Client: The target is a GIY-YIG nuclease family protein from Mycobacteriales, or possibly one domain of it: MSHTIIKPTRDEDFYVVYSSVVDAPIRCGSRAELESTYEHAAADRFARADETGTSSKLGWFGWDEQSITVREGFRPDAYPANAWAAVVARTDLRKLCESVDSSGYWNPPEGIVTWEFFDEEDDRG

The starting nanobody, numbered sequentially along its chain, is: QVQLQESGGGLVQAGGSLRLSCAVSGIPVSHAIMYWYRQAPGKQRELVAIITRFGDTYYADSAKGRFTISRDNTKNTVYLQMDNLKPEDTAVYYCNALHALREYWGQGTQVTVSS

Folding the sequences together gives this model.
């Protein structure tokens, strides 16, 4: 299972379920909303996220991680040439999640997405 | 209104093959992360396969090399090709979609593998 619960901001009842399969949020909401969708999203996972910023026992996506990679979920034509993913500030994850449209794509506010590109060496192939 | 409808289950001899279909209405499958899960009697539901919005595929260890997830965007349908079936594959198979941060489930189709 490759899902991690991220708490974007210490002071909000809002959590993001992040999938390392797609490198992107796949669900979000208050604790109560998310608990209704996870039979095994036990109190200890949310308690760990409250304490450390992440449900990961290895500390992935904890409070020290200020930027989150978001690979999937943008419209195909939104990706700049040679971009492989976006990076979003941890504290902007809520804005990203709230930007999702009825077609399932991110439409984030200007300024919260920074694109990551393949290296020139990776492109020489 | 989003609906997922599985079909293609049935009884098959060990070593045989089945192709499951998940017909989807209300959302384009290319805009969703699509999953197959299964649940055997007395066991917890387990992941079988994923096809991402980009079309990348991932499999549980028990399915690798035997099962193939695919989709046909023009038919808005996701498939699970299951080859070299074993009695341990006996379960109800469920189609699942994550779209726009929401989750949708089909009602399942029974696969029974006899030895």
């Amino acid at each position: 299972m490759s899902h991690t619960i991220i708490k974007p901001t210490r002071d909000e009842d809002f959590y993001v379920v992040y999938s390392s399969v797609v490198d992107a949020p796949i669900r979000c909401g208050s604790r109560a909303e998310l608990e209704s969708t996870y039979e095994h999203a036990a109190a200890d996972r949310f308690a760990r996220a409250d304490e450390t910023g992440t449900s990961s026992k290895l500390g992935w996506f904890g409070w020290d991680e200020q930027s989150i990679t978001v690979r999937e979920g943008f419209r195909p034509d939104a990706y700049p040439a040679n971009a492989w993913a976006a990076v979003v500030a941890r504290t902007d994850l809520r804005k990203l999640c709230e930007s999702v449209d009825s077609s399932g794509y991110w439409n984030p506010p200007e300024g919260i997405v920074t694109w990551e590109f393949f290296d020139e060496e990776d492109d020489r192939g | 209104q989003v609906q997922l409808q599985e079909s293609g289950g049935g009884l098959v001899q060990a070593g045989g093959s089945l192709r499951l279909s998940c017909a989807v209405s209300g959302i384009p499958v290319s805009h969703a992360i699509m999953y197959w899960y299964r649940q055997a009697p007395g066991k917890q539901r387990e992941l079988v396969a994923i096809i991402t919005r980009f079309g990348d595929t991932y499999y549980a260890d028990s399915a690798k090399g035997r099962f193939t997830i695919s989709r046909d965007n023009t038919k808005n349908t996701v498939y699970l090709q299951m080859d070299n079936l074993k009695p341990e594959d006996t379960a109800v198979y469920y189609c699942n979609a994550l779209h726009a941060l929401r989750e949708y489930w089909g009602q399942g189709t029974q696969v029974t593998v006899s030895s």

Consultant: Every structure and binding effect discussed here is computed, not measured.

Client: What does Leu101Phe, in the nanobody's CDR3, do?

Consultant: It is predicted to impair binding severely. Leu101 nestles among the target's Pro25, Ile26, Arg27, Cys97, Val100 and Trp106. Phenylalanine keeps them all, adding Cys28 and a backbone hydrogen bond to Arg27, so the contacts don't explain the drop. This largely hydrophobic pocket may fit leucine better than a rigid ring.

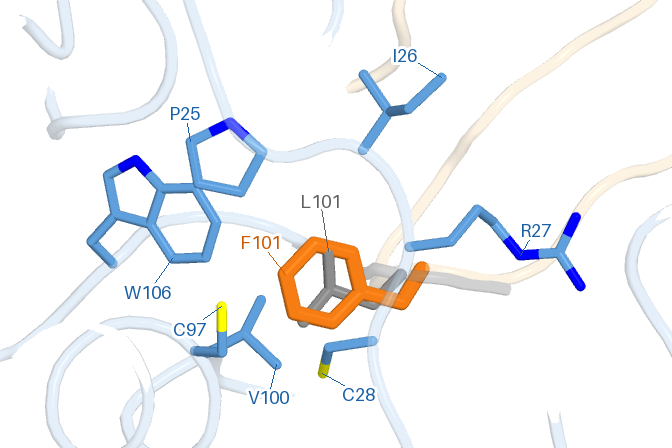
Leu101Phe among target Pro25, Ile26, Arg27 and Trp106, with the old side chain gray, the new one orange and the target's residues blue. Here and below, any dashes link polar atoms that lie close in one sampled model; some don't hold up in repeat predictions, and the text doesn't count them.

Client: And Phe54Leu + Asp56Leu in CDR2, with Leu101Ile?

Consultant: That ranks far lower, and no reliable bound arrangement emerges. Originally, Phe54 lies against target Arg71, Glu72 and Tyr79, and Asp56 forms a salt bridge with Arg71. The swaps remove a ring and a charge and change the branching at 101, but their effects can't be separated.

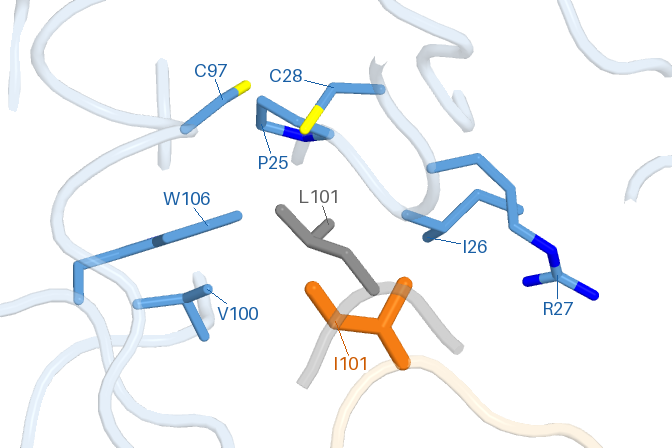
Leu101Ile beside target Pro25, Ile26, Cys97 and Trp106.

Client: How does Arg53Phe + Phe54Leu, both in CDR2, compare?

Consultant: The predicted effect is negative. Phe53 rests on target Glu72 and Gly73 but cannot make arginine's salt bridge to Glu72. Leu54 keeps its backbone hydrogen bond and packing with Glu72, yet falls short of Arg71 and Tyr79. Either loss could contribute.

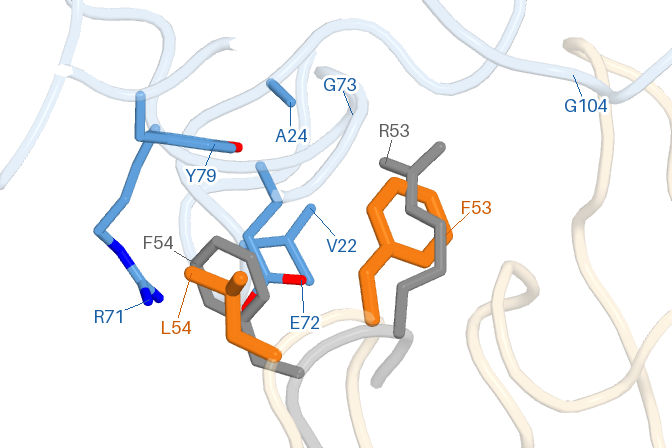
Arg53Phe + Phe54Leu near target Arg71, Glu72, Gly73 and Tyr79.

Client: What about Leu98Asn, in CDR3?

Consultant: It is predicted to improve binding, and becomes the working design. Leucine only leans on target Ile26, whereas asparagine keeps that contact and hydrogen-bonds to the Ile26 backbone. A small amide probably suits this spot because it satisfies an available backbone group on the target's strand.

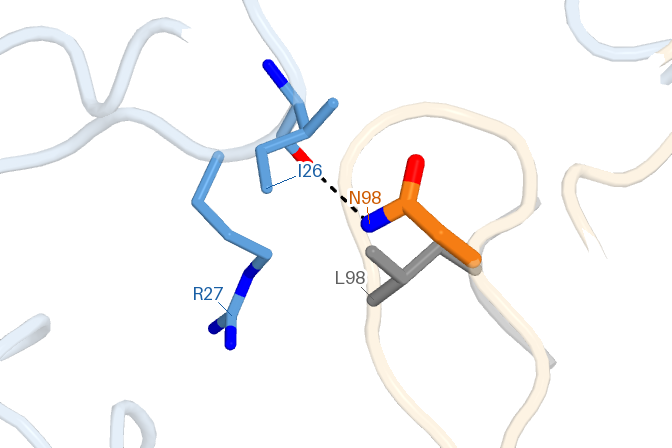
Leu98Asn next to target Ile26 and Arg27.

Client: What happens with Ile33Val, in CDR1?

Consultant: It ranks lower than the working design. Both side chains touch target Val22, and the binder's Phe54 even gains contact with Arg71, so the contacts offer no clear cause. Valine is one carbon shorter and may fill the space less snugly.

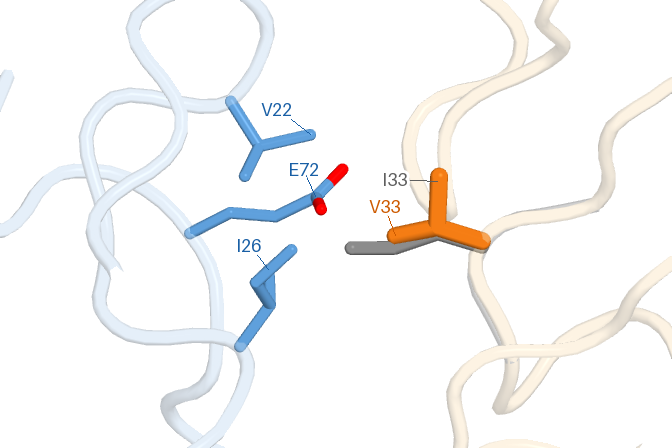
Ile33Val with target Val22, Ile26 and Glu72.

Client: Next is Pro28Thr in CDR1, with Arg53Gln + Phe54Leu.

Consultant: The predicted effect is positive, so all three enter the working design. Gln53 gives up the salt bridge to target Glu72, keeps the backbone bond to it, and adds hydrogen bonds to the backbones of Gly73 and Gly104. Leu54 preserves the contacts with Glu72 and Tyr79, and binder position 28 has no lasting contact either way. Leu101 loses a backbone bond to target Arg27. Glutamine's new bonds are a plausible benefit, but no swap is isolated.

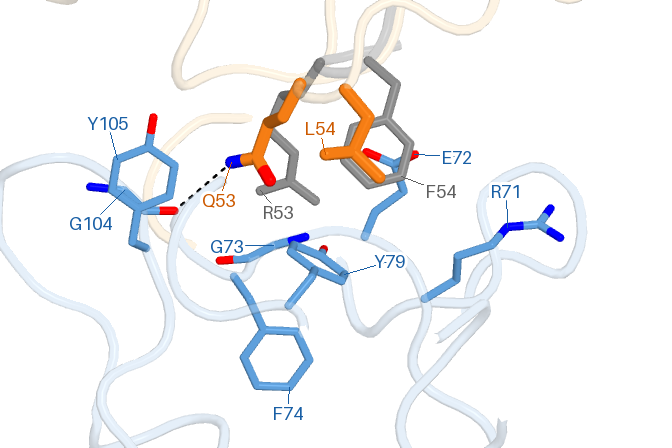
Arg53Gln + Phe54Leu beside target Glu72, Gly73, Tyr79 and Gly104.

Client: And Tyr58Gly in CDR2, with Ala100Gly + Leu101Phe in CDR3?

Consultant: Together they are predicted to be harmful. Removing the Tyr58 ring forfeits its packing on target Val21, while Gly100, like alanine, only grazes the target. Phe101 reaches target Cys28 but loses Val100, and Gln53 drops its bond to Gly104. Phenylalanine is already disfavored alone, though the glycines may also cost something by loosening the binder.

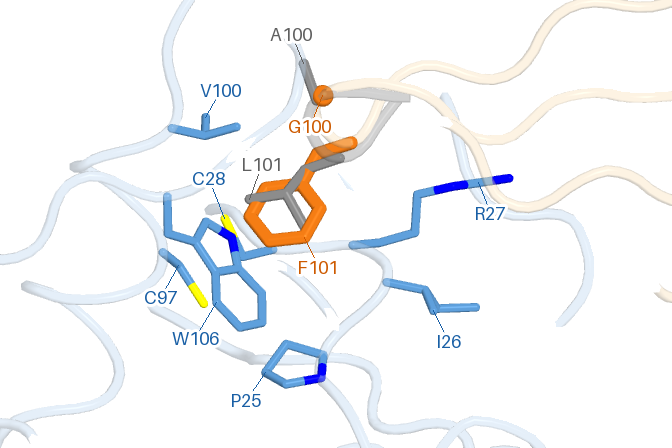
Ala100Gly + Leu101Phe near target Ile26, Cys28, Val100 and Trp106.

Client: What does Ala32Ser, in CDR1, do?

Consultant: It is predicted to be harmless, with no clear gain, so alanine stays. Neither residue has a persistent contact with the target. The binder's His31 and His99 stop packing on target Ser103, and Gln53 loses its bond to Gly104, which suggests those contacts are dispensable.

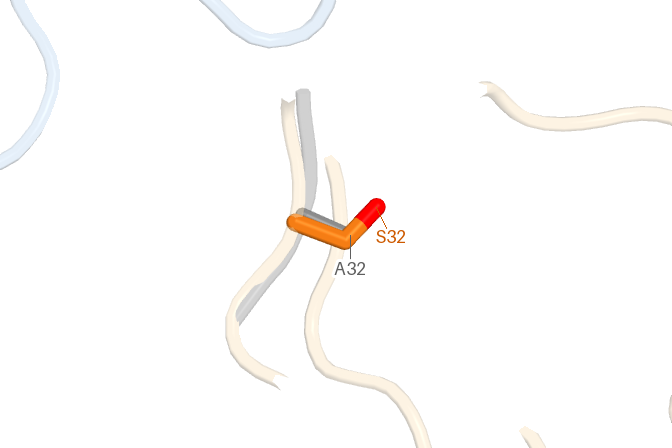
Ala32Ser, with no target residue near enough to be drawn.

Client: How about Leu54Asp + Asn98Thr + Leu101Ile?

Consultant: The predicted effect is strongly negative, and the complex is too uncertain to read new contacts from. Aspartate would put a negative charge where Leu54 meets target Glu72, and threonine might not reach the Ile26 backbone as asparagine does. Isoleucine may also fit the pocket poorly. Any of these could be responsible.

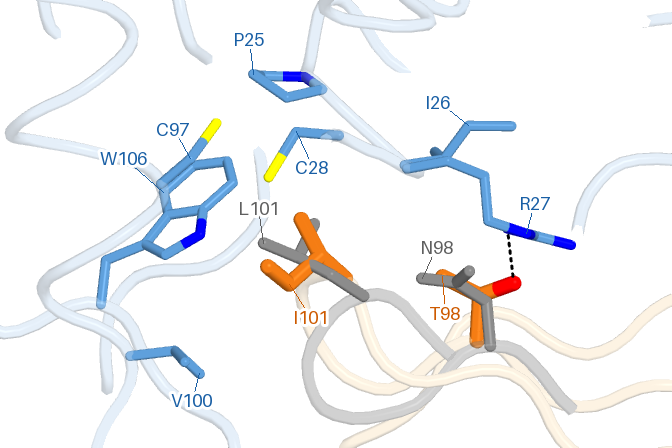
Asn98Thr + Leu101Ile near target Ile26, Arg27, Cys97 and Trp106.

Client: What about Ala32Ser + Asp56Arg?

Consultant: This pair ranks higher, and both swaps join the working design. Asp56 sits close to the like charge of target Glu72. Arginine turns that into a salt bridge, hydrogen-bonds to the backbone of target Val22 and lies along Arg71, despite their shared positive charge. The binder's Ile50 also gains contact with Val22. Ser32 still has no steady partner and is neutral alone, so arginine probably supplies the gain.

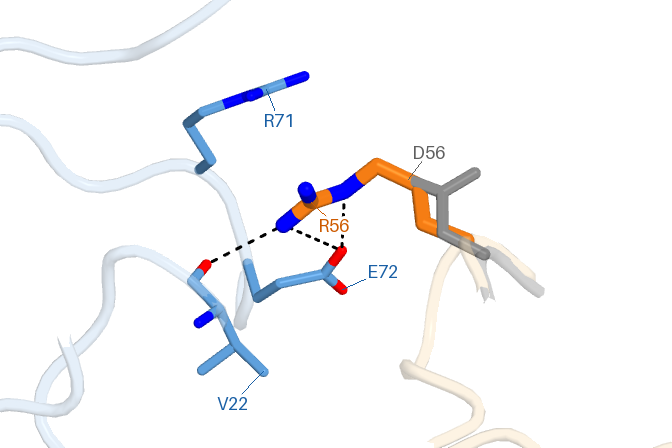
Asp56Arg among target Val22, Arg71 and Glu72.

Client: And Gln53Ser + Leu101Glu?

Consultant: They are predicted to impair binding greatly, leaving no dependable model of the complex. Glutamate would bring a charge into the mostly nonpolar pocket that holds Leu101, which is usually costly. Serine may also be too short for glutamine's bond to target Gly73, so the loss can't be assigned to one swap.

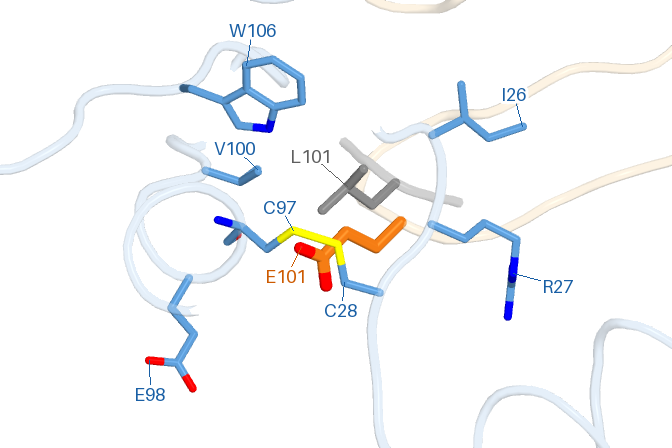
Leu101Glu near target Ile26, Arg27, Cys97, Val100 and Trp106.

Client: How does Arg56Lys + Ala100Tyr fare?

Consultant: It ranks much lower. Lysine keeps the charge but merely brushes target Glu72, losing arginine's salt bridge, its bond to Val22 and its packing on Arg71. Tyr100 spreads over the target loop from Asp101 to Gly104, hydrogen-bonding to the backbones of Ser102 and Ser103, while Leu101 trades target Val100 for Cys28. The added contacts evidently don't compensate.

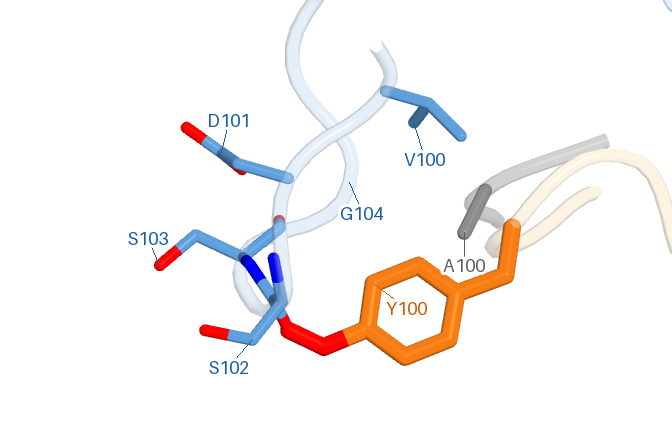
Ala100Tyr against the target loop from Val100 to Gly104.

Client: And Arg56Lys + Ala100Asn?

Consultant: Here too the predicted effect is strongly negative. Lys56 again hardly reaches target Glu72. Asn100 settles against target Val100, and Leu101 loses Pro25. Lysine is the common factor in these two trials, suggesting that position 56 needs arginine's longer reach and multiple hydrogen-bond donors, although both swaps at 100 also disturb Leu101.

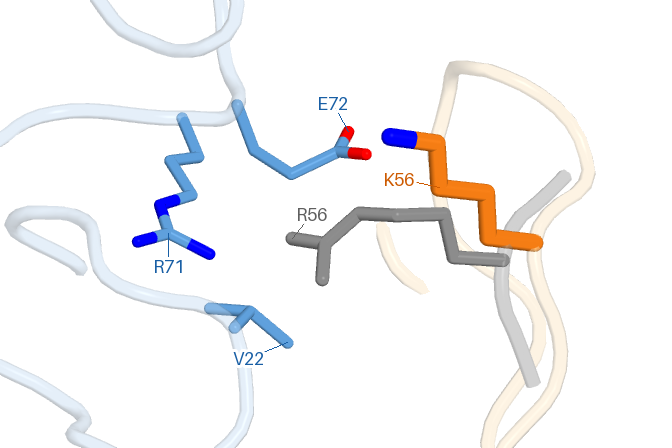
Arg56Lys with target Val22, Arg71 and Glu72.

Client: What comes of His31Phe in CDR1, with Gln53Arg + Arg56Asp?

Consultant: That set is predicted to be very harmful. Phe31 packs on target Ser103 and Tyr105 but cannot make histidine's hydrogen bonds to them. Arg53 regains its salt bridge with Glu72, yet Asp56 holds no steady contact and Leu54 lets go of Glu72. Losing Arg56 probably matters, and the histidine's bonds may too.

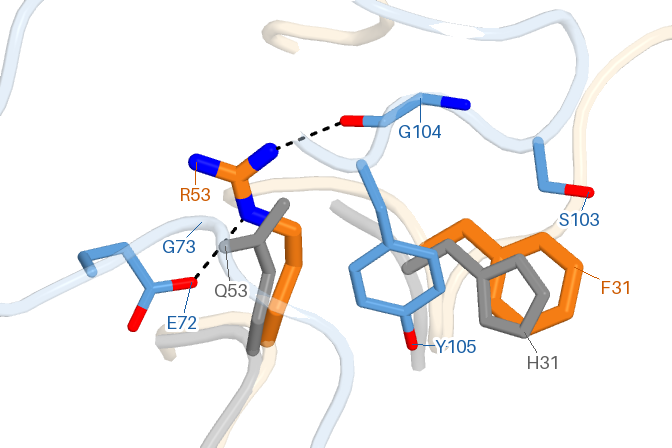
His31Phe + Gln53Arg near target Glu72, Gly73, Ser103 and Tyr105.

Client: What about Gln53Pro, with Arg102Lys in CDR3?

Consultant: It ranks about level with the working design, which stays as it is. Proline loses the hydrogen bonds to target Glu72 and Gly73, while binder position 102 only skims Ile26 and Arg27 with either side chain. Arg56 gains a salt bridge to target Asp23, and His99 packs on Ser103. These may compensate, or Gln53's bonds may matter less than they appear to.

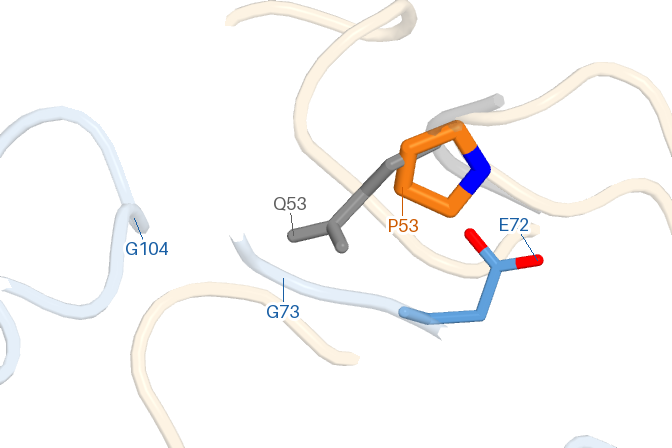
Gln53Pro beside target Glu72, Gly73 and Gly104.

Client: And Ile33Val + Thr52Arg + Arg102His, one in each CDR?

Consultant: The design ranks far lower. Thr52 packs on target Val22 and Glu72 and hydrogen-bonds to Glu72. Arg52 forms a salt bridge there and bonds to the backbones of Val22 and Arg71, but it sits near Arg71's positive charge, and Arg56 loses its hold on both Val22 and Arg71. The two binder arginines may be competing for one site. Val33, disfavored alone, shifts from Val22 to Glu72, and His102 stays peripheral.

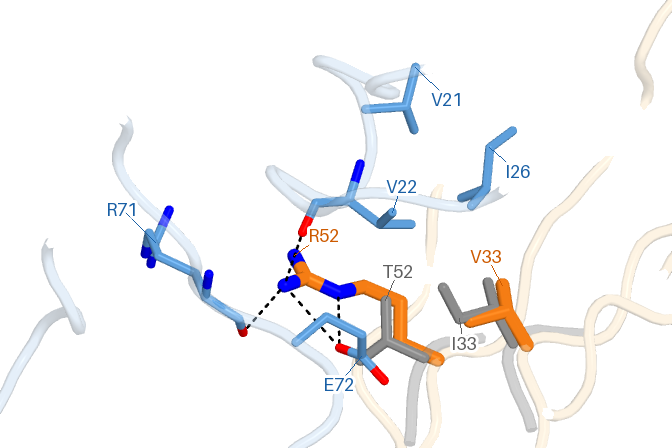
Ile33Val + Thr52Arg among target Val22, Arg71 and Glu72.

Client: Which design is best overall?

Consultant: The one carrying Pro28Thr + Ala32Ser + Arg53Gln + Phe54Leu + Asp56Arg + Leu98Asn. It ranks far higher than the start, and its interface is predicted with confidence.

Its sequence is: QVQLQESGGGLVQAGGSLRLSCAVSGITVSHSIMYWYRQAPGKQRELVAIITQLGRTYYADSAKGRFTISRDNTKNTVYLQMDNLKPEDTAVYYCNANHALREYWGQGTQVTVSS

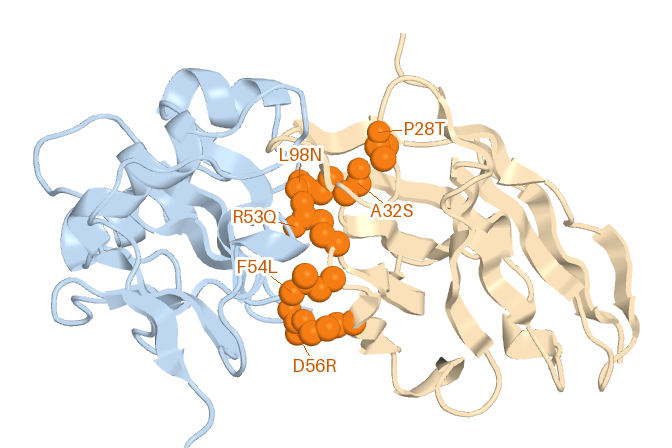
The whole final complex, with the target pale blue, the binder pale orange and the side chains that differ from the start as orange spheres.

Client: So what does this target want from a binder?

Consultant: In CDR3, the predictions favor leucine at 101, filling the pocket formed by target Pro25, Ile26, Arg27, Cys97, Val100 and Trp106, and asparagine at 98, bonding to the Ile26 backbone. In CDR2, they favor arginine at 56, linking target Glu72 and Val22, with compact Thr52 and nonpolar Leu54 also against Glu72. Position 53 is more tolerant, accepting glutamine and apparently proline.

The binder's Ile33, Ile50 and Tyr58 cover target Val21 and Val22, and isoleucine is preferred to valine at 33. His31 and His99 hydrogen-bond to the loop around target Ser103, and Glu103 pairs with target Arg27. In the framework, Arg45 pairs with target Glu39 and Leu47 touches Met1. Most of these supporting positions are never varied alone, so their importance is less certain.

The predictions argue against phenylalanine at 101 and, from combined swaps only, against isoleucine or glutamate there, lysine or aspartate at 56, bulk at 52 and an acid at 54. They favor side chains that fit closely and satisfy the target's backbone groups over those that simply touch more of it.